User: A phenylalanine on one helix of this MarR family protein from Bacillota lies at the centre of a nanobody's modelled binding site. What surrounds it?
Target: MESKQNRALKEFDSLYKMIDDVYHEIALSMHLTDSAFLILYCLLELGDGCSQKDICKLYSISKQTVNSSVKSLEDKGVLIRKAGVGRDIHLFFTEFGREFSEKHIGPVFDMENATFESMEPSECEQLLSLTRKYVQILKKNMKQYVLEEKEF
Starting nanobody: QVQLVESGGGLVQAGGSLRLSCAASGYTSSIIAMGWFRQAPGKEREGVAAMNFAIDVILYADSVKGRFTISRDKGKNTVYLQMDSLKPEDTATYYCAASKTGDYSNQYSQWGQGTQVTVSS

Folding the sequences together gives this model.
Amino acid sequence: MESKQNRALKEFDSLYKMIDDVYHEIALSMHLTDSAFLILYCLLELGDGCSQKDICKLYSISKQTVNSSVKSLEDKGVLIRKAGVGRDIHLFFTEFGREFSEKHIGPVFDMENATFESMEPSECEQLLSLTRKYVQILKKNMKQYVLEEKEF
Amino acid sequence: QVQLVESGGGLVQAGGSLRLSCAASGYTSSIIAMGWFRQAPGKEREGVAAMNFAIDVILYADSVKGRFTISRDKGKNTVYLQMDSLKPEDTATYYCAASKTGDYSNQYSQWGQGTQVTVSS
């Protein structure tokens, strides 16, 4: 029985899994779930007052997952929620949460920047160009093979 | 409710040490953080040191870093403030405060009655 999955595609999937494993290991080292880590990462990157709606949109996380993770972080005294315009919920660090996040997530920003800066500018451009092309083709094929609407 | 009782204040010579204690009683399972504040005559109350129990983060005012240490007893709702290398400007009434589930950030809804620390030359 032969695999349905192309050999190069299997390797591509494995490489993305390895990237995910790096971030999962980081979250575990902070005693956080992946979603809680991502919320704190976003809050530190975007600053106080960023909305739950924007986090959901930017990182394709469900509203339910964001709500439950934000509540858990609030209960631990890491962040607080404030109502905004039109029922948007905005997130703010506590002093404890900011200290925690700067200490543990700040180095993640440094790691990520250093990784990209260690590549030649032409390698970075090629990586971006090829990844963009892959995403565009993948979206087209999703519409064609999975989501194609039919009219009668 | 939660009750907070401070102890350990007193008169000490400059360069000396004191250890303050704050025991919490009542519905202590709601406590997220405890901290120490101080107020000298004619001055505003200021934060000195605080500890968040859920994420094990400690905060200190810049004026006391390296000289003061906040700690707690395992299994007890008692926090301590070890004050070393005391200076006359550390003279103040020291208050213990607690933040509970439902409090806003940096809000302490429970306060002790305070203990006097006087540092003489």

Reply: That is the target's Phe96, enclosed by binder Ala33 from CDR1 and Ala50, Asn52, Ile55, Val57 and Leu59 from CDR2. Asn52 also hydrogen-bonds to the backbone of target Lys76. Numbering is sequential along each chain, not by an antibody scheme. All structures and binding effects here are computed, not measured.

User: Are Ile32Trp, Met51Ile, Ser105His and Asn106Arg together likely to strengthen binding?

Reply: No, they probably weaken it greatly. In the parent, the best design so far, Ile32 grazes the target's Asp75 to Gly77, Met51 grazes Phe96, Ser105 rests on Thr94, and Asn106 has no steady partner. The larger side chains may crowd the interface, but the candidate has no reliable pose to confirm this.

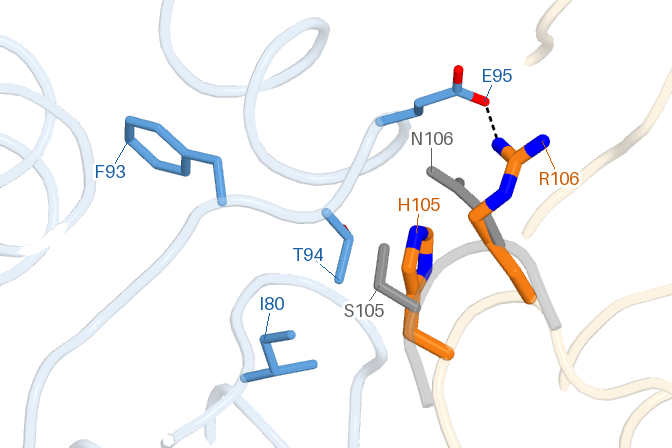
Ser105His and Asn106Arg near target Ile80, Thr94 and Glu95, with old side chains gray, new ones orange and target residues blue. Dashes in these pictures mark polar contacts in a single prediction; the text counts only contacts that most of the models share.

User: Would Ala33Val, Ile55Leu and Asp103Ser make the binder better?

Reply: Probably not; it looks worse. Val33 still meets target Phe96, but position 55 trades Phe96 and Phe100 for Lys76, keeping Val78. Ser103, previously without a partner, brushes target Ile80 as the binder shifts. Lost aromatic packing may be the cost.

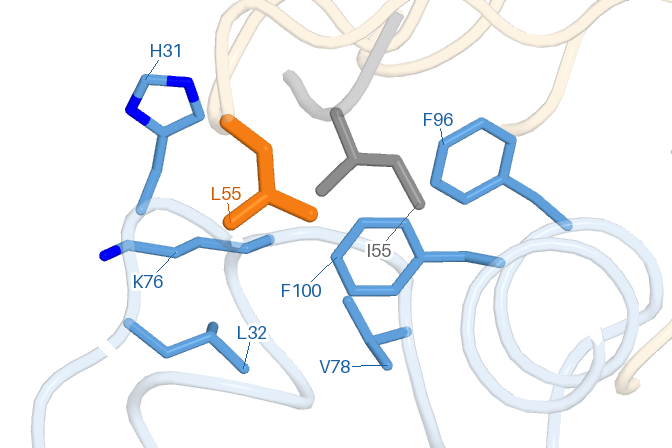
Ile55Leu with target Lys76, Val78, Phe96 and Phe100.

User: Do Ile32Phe, Ala33Met, Ala50Leu and Leu59Gly confer improved recognition of the target?

Reply: No, predicted recognition worsens sharply, with no dependable pose. Both alanines touch target Phe96, so long replacements may not fit, while glycine removes the side chain lying against target Glu95, Phe96 and Glu99.

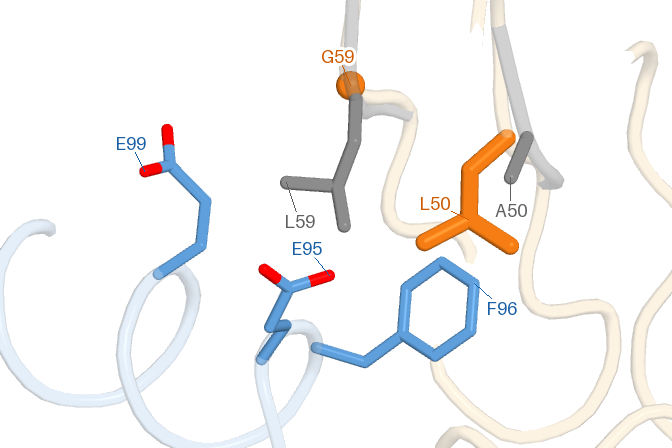
Leu59Gly and Ala50Leu laid onto the parent's pose, near target Glu95, Phe96 and Glu99.

User: Can you tell me whether Ala33Val alone damages the interface?

Reply: No, it likely benefits binding, and this candidate becomes the parent. Valine keeps alanine's contact with target Phe96, and its extra methyl groups plausibly fill space beside the ring. Binder Thr101 in CDR3 also gains a contact with target Asp75.

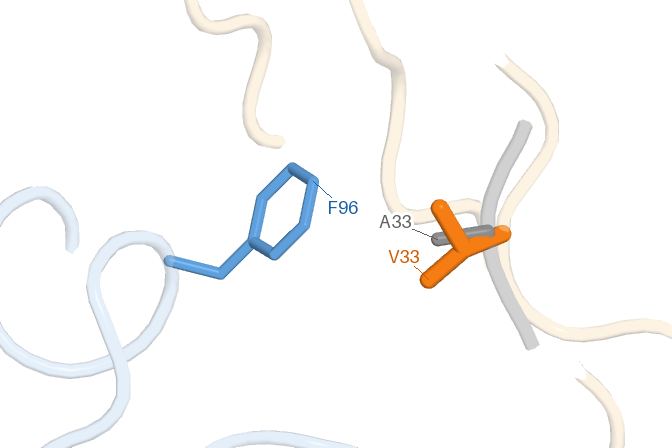
Ala33Val beside target Phe96.

User: Are Ile32Val, Met51Leu, Thr101Met and Ser105Ala likely to strengthen binding?

Reply: No, they probably weaken it severely, leaving the binding mode uncertain. Ile32 and Met51 only skim the target, whereas Thr101 and Ser105 sit against its Asp75 and Thr94. Losing their hydroxyls beside polar partners could matter, though no edit is isolated.

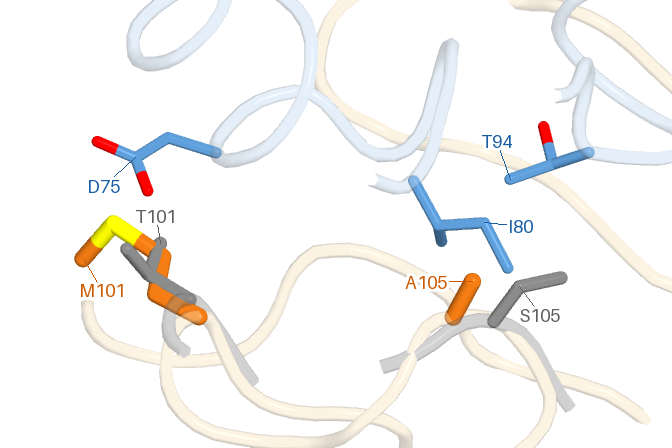
Thr101Met and Ser105Ala laid onto the parent's pose, near target Asp75, Ile80 and Thr94.

User: Would Ile55Leu alone make the binder better?

Reply: Probably not; it looks worse. Isoleucine nestles among target Val78, Phe96 and Phe100, while leucine reaches only Lys76. The binder shifts, and although its Leu59 gains Phe100, contacts with target Asp75, Glu95 and Glu99 are lost. Branching farther from the backbone apparently suits this parent less well.

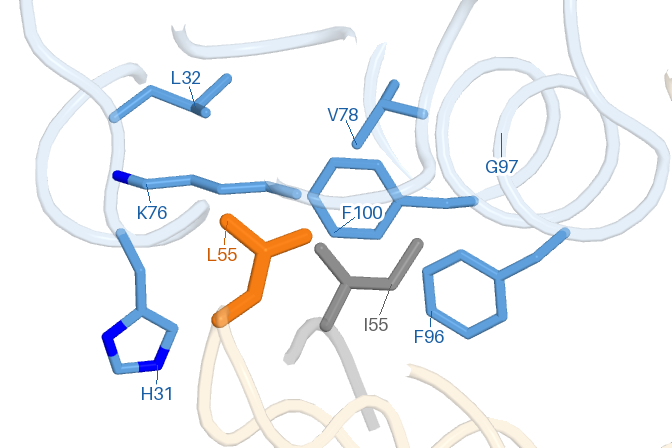
Ile55Leu amid target Lys76, Val78, Phe96 and Phe100.

User: Does Thr101Gly confer improved recognition?

Reply: No, recognition is predicted to be far worse, and no credible pose emerges. Glycine removes the side chain touching target Asp75 and may make CDR3 too flexible.

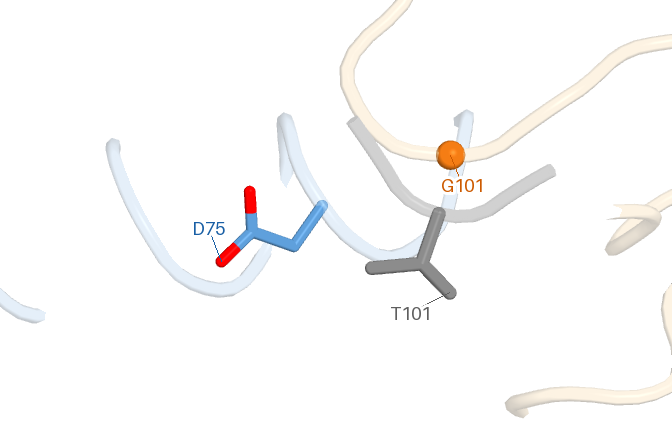
Thr101Gly next to target Asp75.

User: Does Thr101Val damage the interface?

Reply: Yes, binding likely suffers badly, again without a settled pose. Valine keeps threonine's shape but swaps its hydroxyl for a methyl beside target Asp75. Glycine and methionine also lack that hydroxyl, which suggests it matters, although no hydrogen bond to Asp75 is modelled.

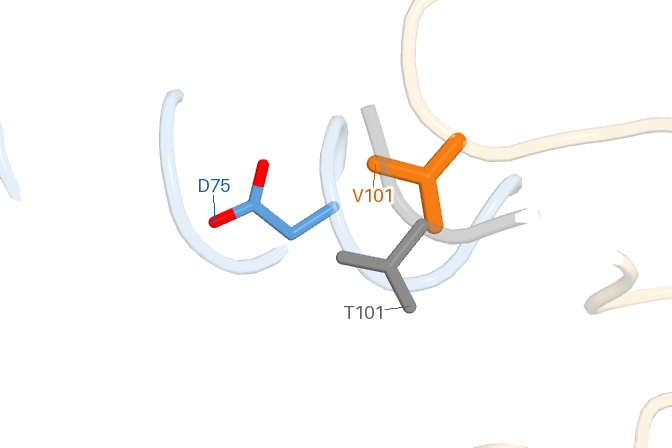
Thr101Val next to target Asp75.

User: Are Ala50Ile, Asn52Trp, Tyr104Val and Ser105Pro likely to strengthen binding?

Reply: No, they probably weaken it drastically, and the binder cannot be placed reliably. Tryptophan removes the amide bonded to target Lys76 and, like Ile50, adds bulk beside Phe96. In CDR3, Tyr104 only brushes target Glu74, but proline could distort the loop at Thr94.

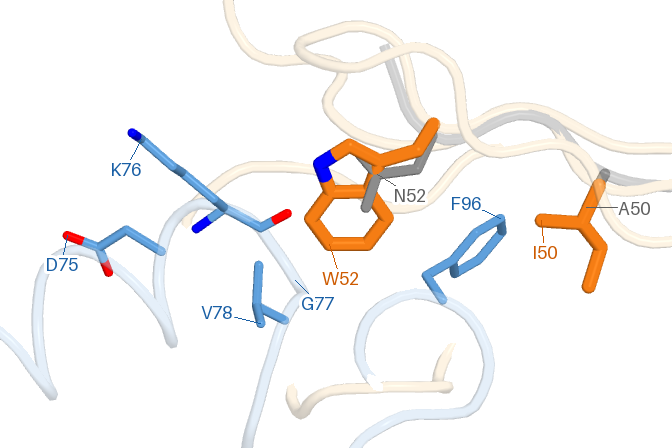
Asn52Trp and Ala50Ile laid onto the parent's pose, near target Lys76, Val78 and Phe96.

User: Would Met34Val, Ile55Leu, Ser99Leu and Asn106Thr make the binder better?

Reply: Probably, yes, and this becomes the parent. Asn106 only grazes target Glu95, but Thr106 forms a backbone-to-backbone hydrogen bond with it and lies against Ile80 and Phe93. Threonine's liking for extended backbones may help. Leu99 gains light contact around target Thr94, while position 34 stays off the interface.

Leu55 again leaves the target's phenylalanines for Lys76, keeping Val78, and the shifted binder loses its Asp75 contact. Since Ile55Leu alone looks worse, the other edits presumably compensate for it or accommodate it.

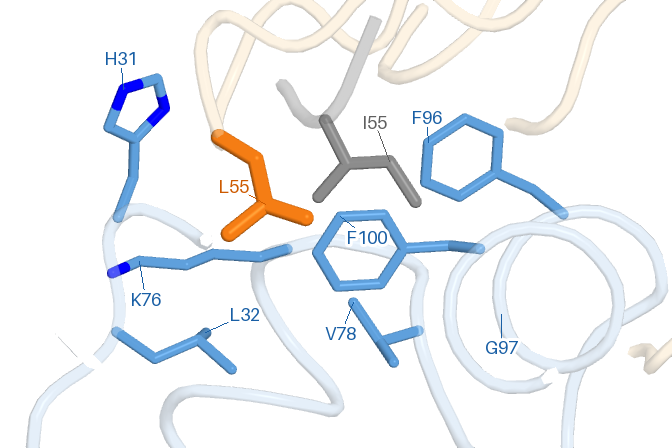
Ile55Leu near target Lys76, Val78, Phe96 and Phe100.

User: Do Leu55Thr, Leu59Ser and Leu99Pro confer improved recognition?

Reply: No, predicted recognition falls steeply, with no trustworthy pose. Leu55 covers target Lys76 and Val78, and Leu59 covers Phe96, Glu99 and Phe100. Small polar replacements probably leave that largely greasy surface exposed, and Pro99 may bend CDR3.

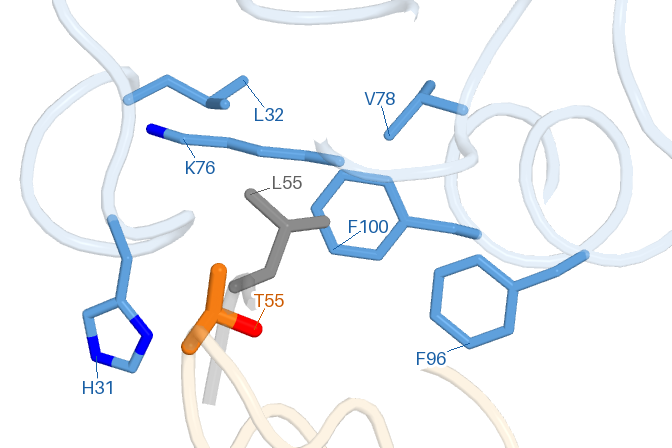
Leu55Thr laid onto the parent's pose, near target Lys76, Val78 and Phe96.

User: Do Val57Phe, Leu59Lys, Ser105Asn and Thr106Ala damage the interface?

Reply: Yes, binding likely suffers heavily, and the pose is unresolved. Val57 and Leu59 both touch target Phe96 and Phe100, where the edits bring a ring and a charge. Ser105 only skims the target, but Ala106 trims the side chain against its Ile80 and Phe93. Their effects cannot be separated.

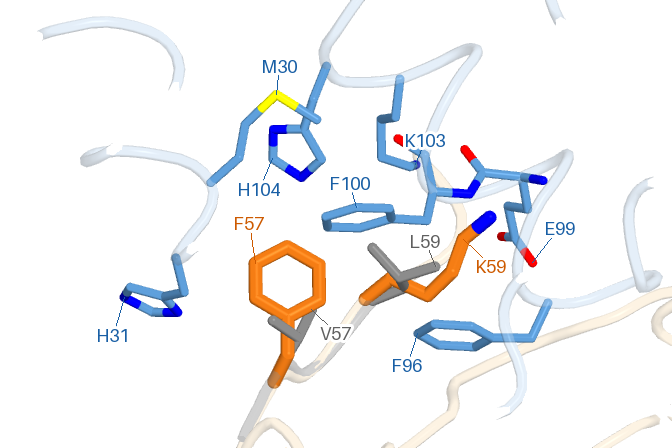
Leu59Lys and Val57Phe laid onto the parent's pose, near target Phe96, Glu99, Phe100 and His104.

User: Are Ile32Val, Asp56Leu and Val57Phe likely to strengthen binding?

Reply: Yes, likely, and all carry forward. Phe57 gives up valine's contact with target Phe96 but keeps Phe100 and reaches Met30, His31 and His104, good company for an aromatic ring. Position 56, previously without a partner, makes a backbone hydrogen bond to target His31. Leu55 does too, moving from target Lys76 and Val78 to His31 and Phe96. Val32 loosens its hold on target Lys76 and Gly77. The wider CDR2 footprint plausibly explains the gain, and Phe57 alone seems unlikely to explain the previous candidate's loss.

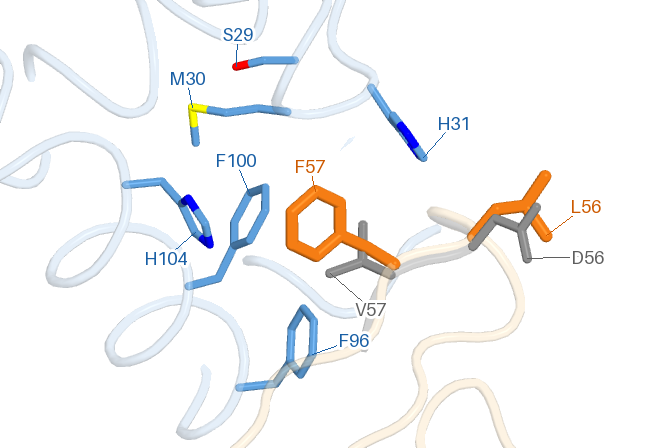
Val57Phe and Asp56Leu with target Met30, His31, Phe100 and His104.

User: Would Val33Leu, Ser105Asn and Thr106Asn make the binder better?

Reply: Probably not; it looks much worse, with no convincing pose. Leucine may overfill the space beside target Phe96, and Asn106 may lose threonine's fit against Ile80, Phe93 and Thr94. Ser105 has only glancing contacts to lose.

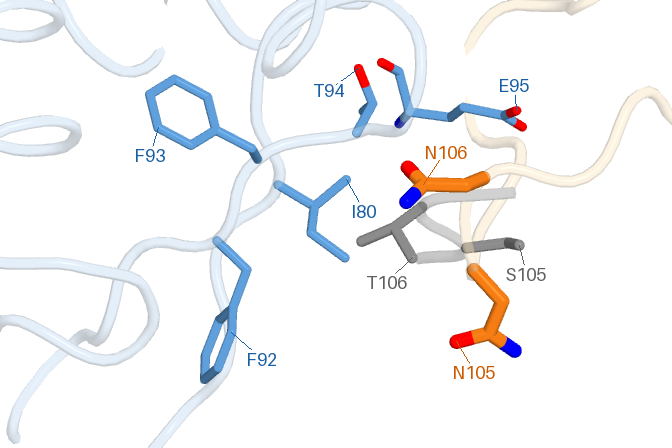
Thr106Asn and Ser105Asn near target Ile80, Phe93, Thr94 and Glu95.

User: Do Val32Tyr, Asn52Ile and Leu59Asp confer improved recognition?

Reply: No, expected recognition drops sharply, and the pose is uncertain. Tyrosine adds bulk beside the target's Asp75 to Gly77, and isoleucine cannot replace Asn52's bond to Lys76. Asp59 would put a negative charge against target Phe96, Phe100 and the like-charged Glu99.

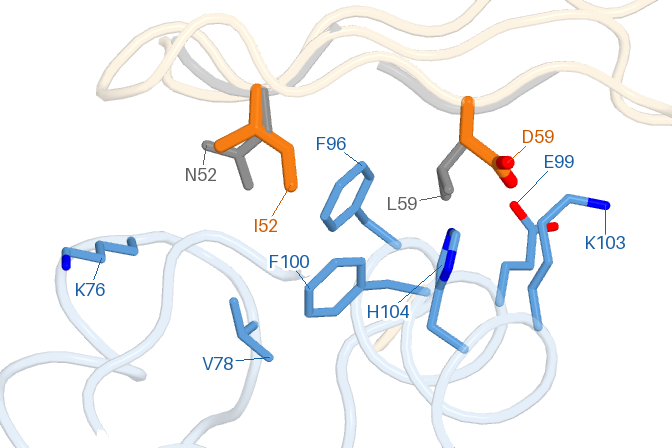
Leu59Asp and Asn52Ile laid onto the parent's pose, near target Lys76, Phe96, Glu99 and Phe100.

User: Which design is best overall?

Reply: The one carrying Ile32Val, Ala33Val, Met34Val, Ile55Leu, Asp56Leu, Val57Phe, Ser99Leu and Asn106Thr. Its predicted binding is far better than the start's, with a confidently modelled interface.
Final nanobody: QVQLVESGGGLVQAGGSLRLSCAASGYTSSIVVVGWFRQAPGKEREGVAAMNFALLFILYADSVKGRFTISRDKGKNTVYLQMDSLKPEDTATYYCAALKTGDYSTQYSQWGQGTQVTVSS

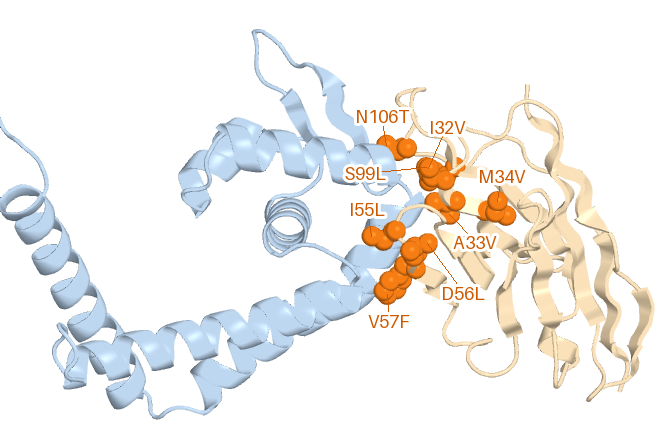
The final complex, target pale blue and binder pale orange, with side chains that differ from the start as orange spheres.

User: What does this target want from a binder?

Reply: The predictions favor a close hydrophobic fit around target Phe96 and Phe100: compact Val33 and Ala50, aliphatic side chains at binder positions 55 and 59, and an aromatic at 57 reaching toward target Met30, His31 and His104. Whether leucine suits position 55 depends on the accompanying edits.

Around this core, they favor hydrogen bonds from Asn52 to the backbone of target Lys76, and backbone bonds from binder positions 55 and 56 to His31 and from 106 and 108 to Glu95. Binder Thr106 covers target Ile80 and Phe93, Thr101 meets Asp75, and framework Asp62 forms a salt bridge with Lys103.

They argue most directly against glycine or valine at binder position 101. With less certainty, because those edits come in groups, they disfavor bulk at 32, 33 and 50, tiny or charged residues at 59, and replacing Asn52, Ser105 or Thr106.